# Engineering a nanobody against a cyanobacterial resolvase

The target is a resolvase from Cyanophyceae: MLLSVEAVQKYLNRSRASVYRYANTDPDLLTPPYNQTKLNPELRRDKDDALEFRPQEVRRFAEEVLGLHPTIQVQPPEETLTHDLMRQMLQELRAIRQLLEGRE

The starting nanobody, numbered sequentially, is: EVQLQASGGGLVQAGGSLRLSCAASGSVYEIYSDAWYRQSPGKERELVAKSRSGKTSYADSVKGRFTISNDAAKNTVDLQMNSLKPEDTAVYYCNARVYYSTGGTYEARFVWGQGTQVTVSS

Modelled complex:
């Protein structure tokens, strides 16, 4: 699920203006190249698409750029190579479950 | 390379219904943002429907008749077309954001599907 600017404000405990400042946007490019020092939004088809973010990217930005650290929960892996492997494992398990249930 | 395949087209009488489906082939991680386009002979390809994060948008000519949806179990993007009219005759194309991993790096891009012909007779 994609997070709105408002949801990112709550997750990061930051103002709306801060979230827009963090966001990797460009007045001349609908989709600027990935920038590890910024908060990279989800691809937009056109300007009518809202500025939204993947939860994994928000976590990456919080931890890697802002230095925020969750205090009391089991932390999911960060958005890194390890996150890619874990996400792939979850997809494979979901597919296996579907096969066992006899669905397509 | 990731490709999208649209299916479900065919010949139908005016007033009839069809359901188009768009599925990814190859290894994909996730499919987000979905859109359907159509192109009639001699005309430009036009956006018919799009969906993103629960927000849907339709061309005026199809509002109330077409419904875009996702089937998470099948990992498909569907277009339900009801009350079809002869002017809906076109090749229909899906276009979706595809997330996949290449060499340990996440990549996302919009991918076009192969078209499926819809013909609505009077």
């Amino acid at each position: 699920m994609l997070l709105s600017v408002e949801a990112v404000q709550k997750y990061l405990n930051r103002s709306r203006a801060s979230v827009y400042r963090y966001a990797n946007t460009d007045p001349d490019l609908l989709t600027p190249p990935y920038n590890q020092t910024k908060l990279n939004p989800e691809l937009r088809r056109d300007k009518d698409d809202a500025l939204e973010f993947r939860p994994q990217e928000v976590r990456r930005f919080a931890e890697e750029v802002l230095g925020l650290h969750p205090t009391i929960q089991v932390q999911p892996p960060e958005e890194t190579l390890t996150h890619d492997l874990m996400r792939q494992m979850l997809q494979e398990l979901r597919a296996i479950r579907q096969l066992l249930e006899g669905r397509e | 390379e990731v490709q999208l395949q649209a299916s479900g087209g065919g010949l139908v009488q005016a007033g009839g219904s069809l359901r188009l489906s768009c599925a990814a082939s190859g290894s994909v991680y996730e499919i987000y943002s979905d859109a359907w386009y159509r192109q009639s002979p001699g005309k430009e390809r036009e956006l018919v429907a799009k969906s993103r994060s629960g927000k849907t948008s339709y061309a005026d000519s199809v509002k109330g008749r077409f419904t875009i949806s996702n089937d998470a179990a099948k990992n498909t993007v569907d277009l339900q077309m009801n009350s079809l009219k002869p002017e809906d005759t076109a090749v229909y194309y899906c276009n979706a954001r595809v997330y996949y991993s290449t060499g340990g790096t996440y990549e996302a891009r919009f991918v076009w599907g192969q078209g499926t012909q819809v013909t609505v007779s009077s």

All structures and binding outcomes here are computed predictions, not laboratory measurements.

1. The first step is S33->E in CDR1, where serine only grazes target R45. The variant ranks lower, and the model cannot place it reliably. Repulsion between glutamate and nearby target D49 may be responsible.

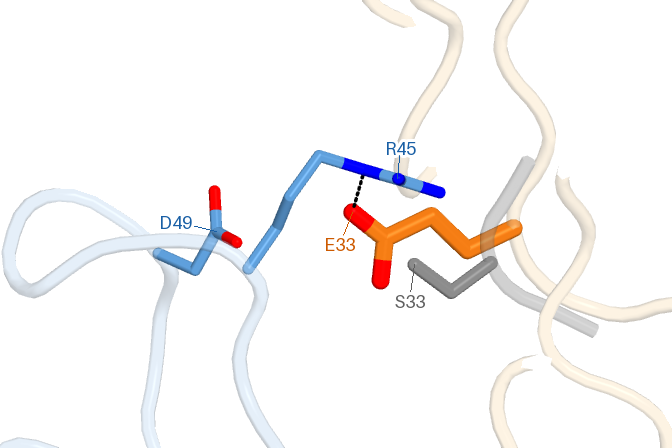
S33->E near target R45 and D49, with the old side chain gray, the new one orange and target residues blue. Only one of the repeated predictions is pictured each time, with dashes for its possible hydrogen bonds; some don't hold up in repeat predictions, and the text doesn't count them.

2. Next comes Y29->W + E30->D + N95->R. In CDR1, Y29 touches target Q88 and Q91, and E30 forms salt bridges with target R54 and R87; in CDR3, N95 hydrogen-bonds to target R45. The set is predicted to be very damaging. No dependable pose emerges, perhaps because the new arginine meets another positive charge.

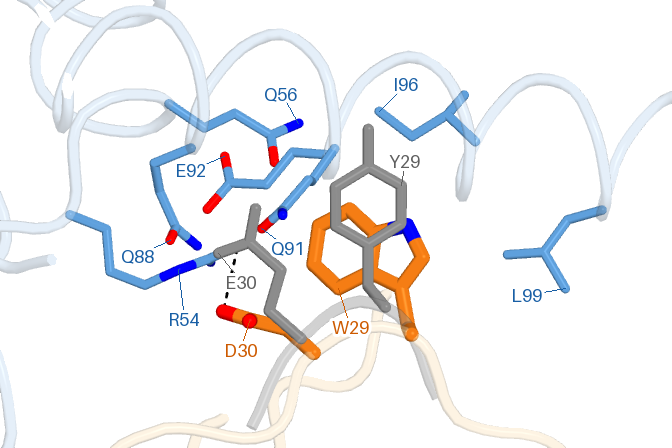
Y29->W + E30->D with target R54, Q88 and Q91.

3. Y29->L + N95->S + Y99->I revisits two of those sites and alters CDR3's Y99, which rests against target R54 and hydrogen-bonds to it. By the model, binding is much less likely. The placement is uncertain; smaller side chains may fall short of their former partners.

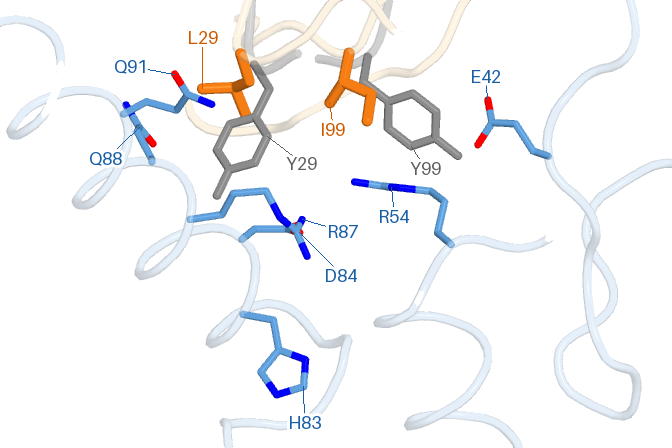
Y29->L + Y99->I on the earlier pose, near target R54 and Q88.

4. R52->Q + F110->L changes two well-connected residues. CDR2's R52 forms a salt bridge with target E52 and hydrogen-bonds to the target backbone at L43 and A50; CDR3's F110 lies along target L43, R44 and R45. The variant ranks lower. Its contacts are unresolved, but lost charge or reduced packing could account for this.

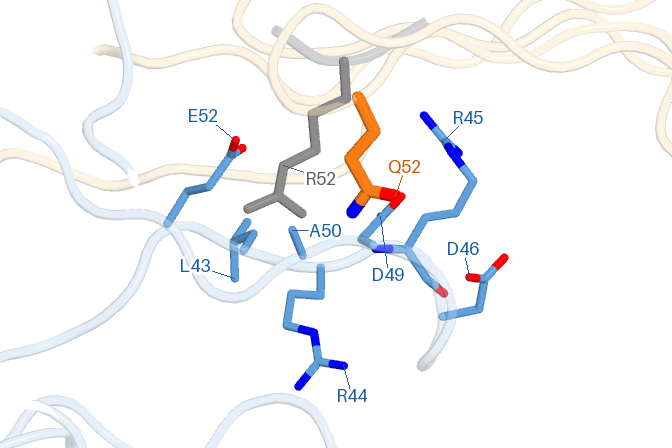
R52->Q on the earlier pose, near target L43, A50 and E52.

5. Y29->H + S53->H + Y99->W replaces the tyrosines on target Q88 and R54, along with a CDR2 serine hydrogen-bonded to target E52. The combination is predicted to be damaging. With no clear pose, a poor fit of the new rings is only a guess.

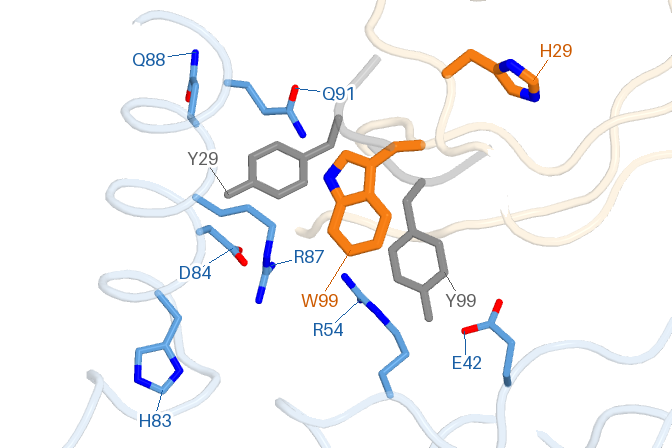
Y29->H + Y99->W on the earlier pose, near target R54 and Q88.

6. In Y32->E + S33->N + A108->L, CDR1's Y32 brushes target M1 and R54, S33 grazes target R45, and CDR3's A108 sits against target L43. This variant ranks higher and becomes the incumbent. The pose shifts: N33 hydrogen-bonds to target R45 and D49, framework Y37 bonds to target R45, and L108 meets target R54. E32 has no lasting contact, and binder K50 loses its salt bridge to target D49. The added hydrogen bonds plausibly help, though no replacement is isolated.

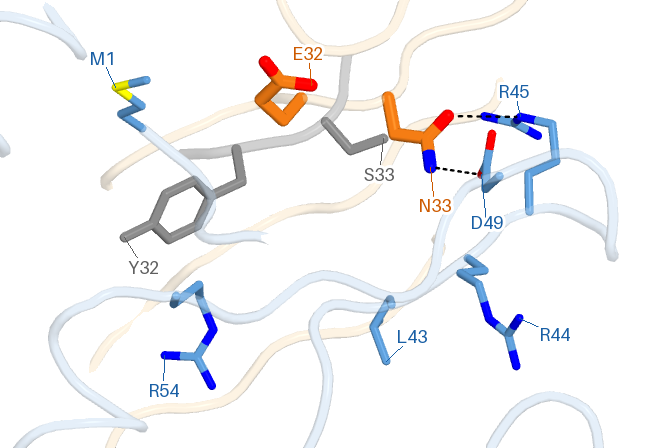
Y32->E + S33->N with target M1, R45, D49 and R54.

7. R52->L alone removes the arginine that engages target E52 and the backbone of target L43 and A50. Predicted binding becomes far less likely, with no reliable pose. Leucine's side chain offers neither charge nor hydrogen bonds, which this polar site probably requires.

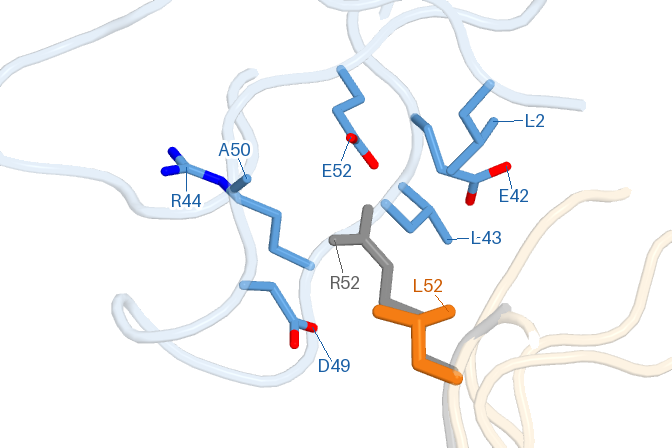
R52->L on the earlier pose, near target L43, A50 and E52.

8. Y99->I + F110->D replaces a tyrosine now lacking steady contact and the ring covering target L43 to R45. The pair ranks far lower and cannot be placed with confidence. Aspartate might seem suited to the target's arginines, but their long side chains may be serving as a packing surface.

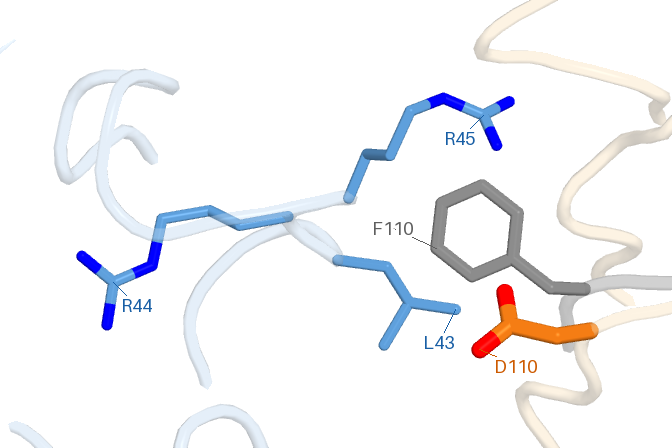
F110->D on the earlier pose, near target L43, R44 and R45.

9. S53->T adds a methyl group to a residue that now just skims target L2. The model finds it severely damaging and yields no trustworthy pose. So slight a contact does not explain the loss.

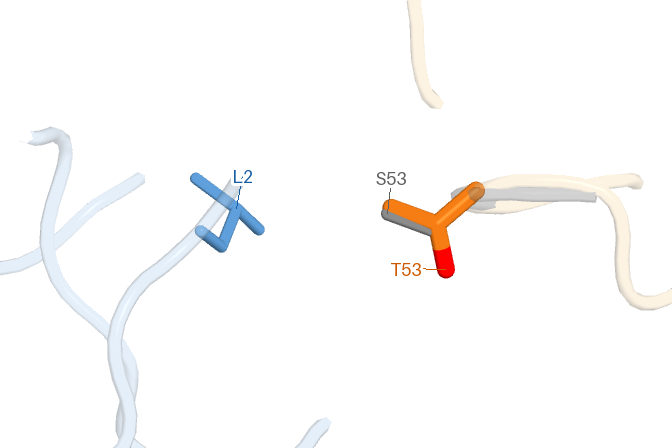
S53->T on the earlier pose, beside target L2.

10. N95->V + F110->Q alters two partners of target R45, one hydrogen-bonding and one packing. The variant ranks well below the incumbent, its position undetermined. Making the polar partner hydrophobic and the aromatic one polar may spoil either interaction.

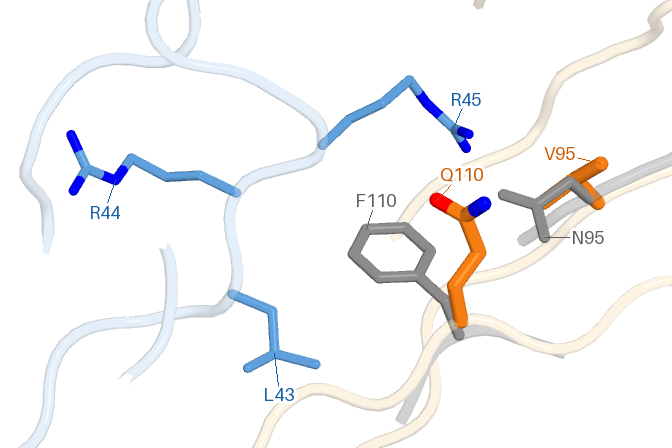
N95->V + F110->Q on the earlier pose, near target L43, R44 and R45.

11. E30->Y replaces a glutamate that has no persistent target contact in the incumbent. The design is much less likely to bind, by the model, and finds no clear pose. Contacts offer no explanation, although longer-range attraction to target arginines might matter.

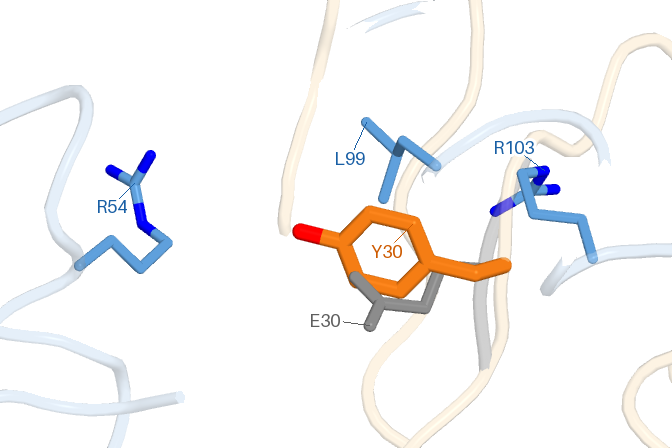
E30->Y on the earlier pose, near target R54, L99 and R103.

12. E30->Q + N33->W + R52->N changes that same glutamate, the asparagine bonded to target R45 and D49, and the arginine paired with target E52. It ranks far lower, leaving the new contacts unknown. Step 7 suggests that losing R52 could suffice, and tryptophan may add crowding.

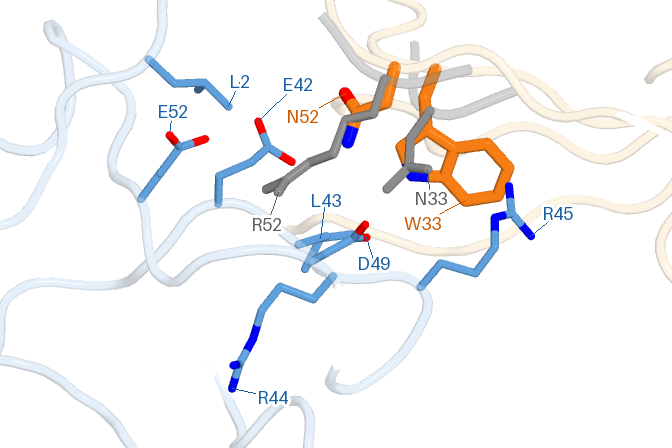
N33->W + R52->N on the earlier pose, near target R45, D49 and E52.

13. L108->A restores the original residue where leucine leans on target R54. It is predicted to be highly advantageous and gives the new incumbent. In a shifted pose, A108 returns to target L43 and E32 engages target M1 and L2, although N33 loses its bond to target D49 and Y37 its bond to target R45. Leucine apparently hindered the fit here. Only Y32->E + S33->N now separates the design from the start, so that pair accounts for the gain so far.

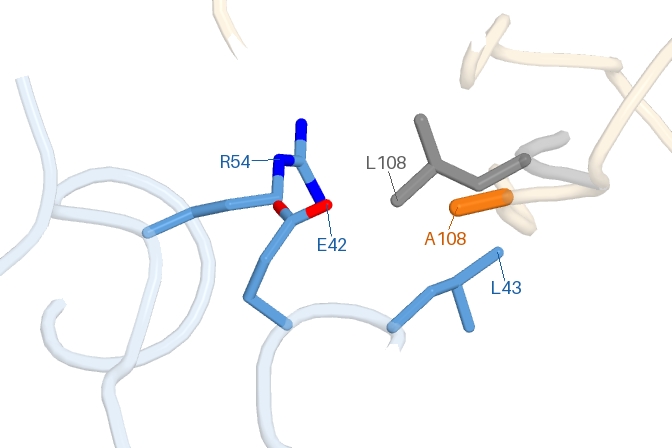
L108->A with target E42, L43 and R54.

14. R97->S + A108->L brings leucine back in place of the alanine on target L43. It also shortens CDR3's R97, which forms a salt bridge with target E42 but lies close to positively charged target R54. The variant ranks higher and takes over as incumbent. The pose moves again: S97 hydrogen-bonds to target E42 and R54, and L108 nestles among target Y34, L43 and R54. Binder Y29 reaches target Q56 and Y37 regains target R45, while E32 leaves target M1. Serine may relieve repulsion and make room for leucine, but it is not tested alone.

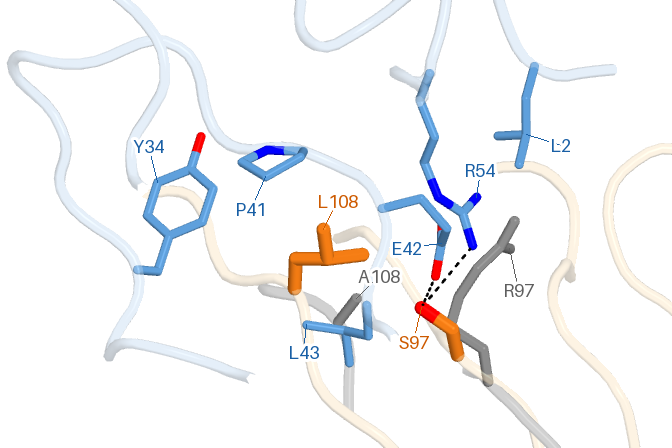
R97->S + A108->L with target Y34, E42, L43 and R54.

15. Y29->H + Y99->F changes the tyrosine on target Q56 and a second that now contacts target Y34, R54, Q56 and E57, hydrogen-bonding to the last. The predicted damage is large, and no pose is convincing. Phenylalanine lacks the hydroxyl that probably bonds to target E57, though histidine may also contribute.

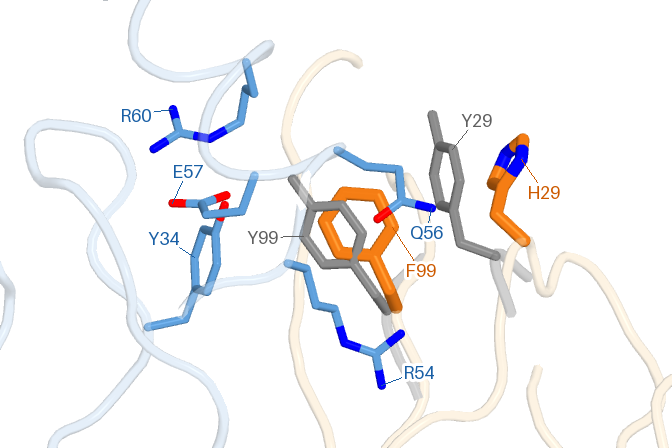
Y29->H + Y99->F on the earlier pose, near target Y34, Q56 and E57.

16. Y29->F + S97->T + Y99->E replaces the same tyrosines and the serine bridging target E42 and R54. Binding is far less likely, by the model, and the geometry is unresolved. Glutamate sacrifices ring packing and may be repelled by target E57, but the three effects cannot be separated.

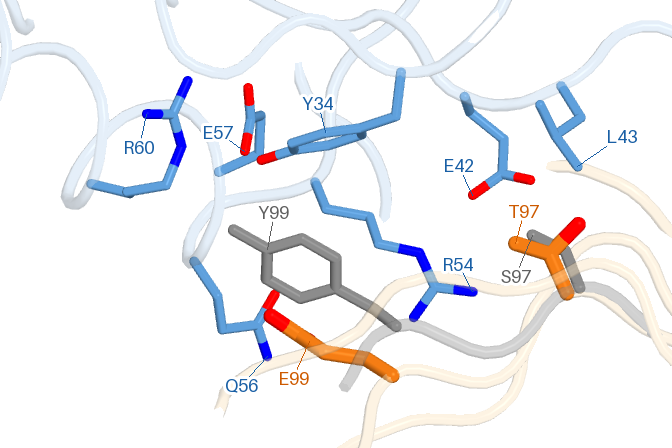
S97->T + Y99->E on the earlier pose, near target E42, R54 and E57.

17. N33->I + Y99->W + T105->L alters the asparagine now hydrogen-bonded to target E42, L43 and R45, the tyrosine bonded to target E57, and a CDR3 threonine grazing target Q36. The variant ranks far lower. Neither I33 nor L105 holds a contact, and W99 lies against target R54 and E57 without the hydrogen bond. Binder E32 and S53 also leave target L2. Losing the N33 network is a plausible cause, though not an isolated one.

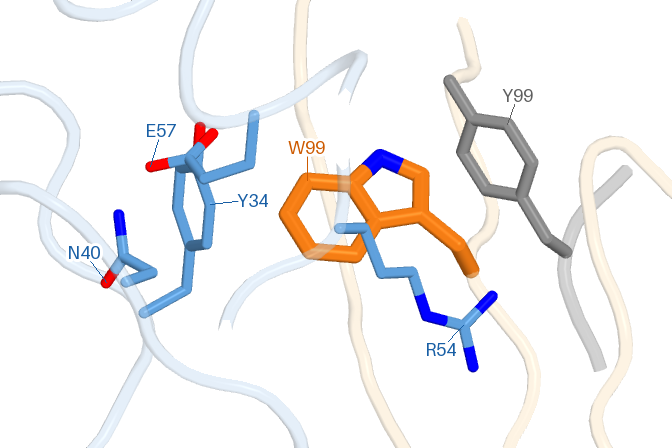
Y99->W near target Y34, R54 and E57, with the old binder laid onto the new pose.

The best design comes from step 14, carries Y32->E + S33->N + R97->S + A108->L, and ranks far above the start: EVQLQASGGGLVQAGGSLRLSCAASGSVYEIENDAWYRQSPGKERELVAKSRSGKTSYADSVKGRFTISNDAAKNTVDLQMNSLKPEDTAVYYCNASVYYSTGGTYELRFVWGQGTQVTVSS

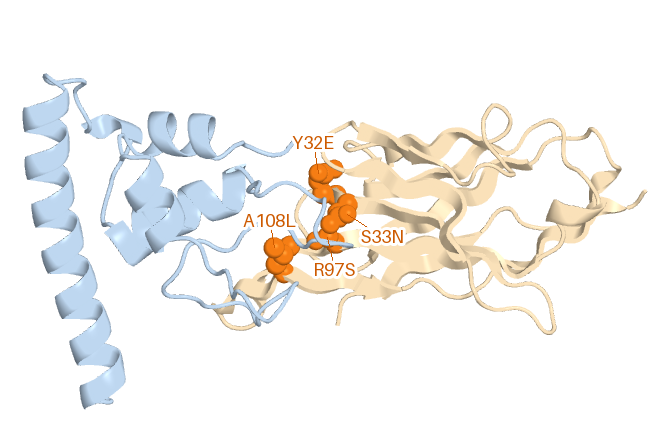
The final complex, with the target pale blue, the binder pale orange and side chains that differ from the start as orange spheres.

The predictions favor a binder that surrounds the target loop from E42 to R54 with hydrogen bonds. Binder N33, Y37 and N95 converge on target R45, with the aromatic F110 alongside. Arginine at binder position 52 reaches both the loop backbone and target E52, while binder K50 pairs with target D46. Binder E32, favored jointly with N33, touches target L2.

Around target R54 and Y34, the model prefers a small polar serine at binder position 97 together with leucine at 108; when arginine occupies 97, alanine is better at 108. Binder Y29 and Y99 extend the interface to the target helix at Q56 and E57, and every variant altering them ranks lower, though always with several replacements at once.

The predictions argue against leucine at binder position 52, an acidic or bulky hydrophobic residue at 33 and, on evidence from combinations only, loss of the ring at 110. They also favor keeping binder E30 and S53, whose sparse contacts understate their sensitivity to replacement.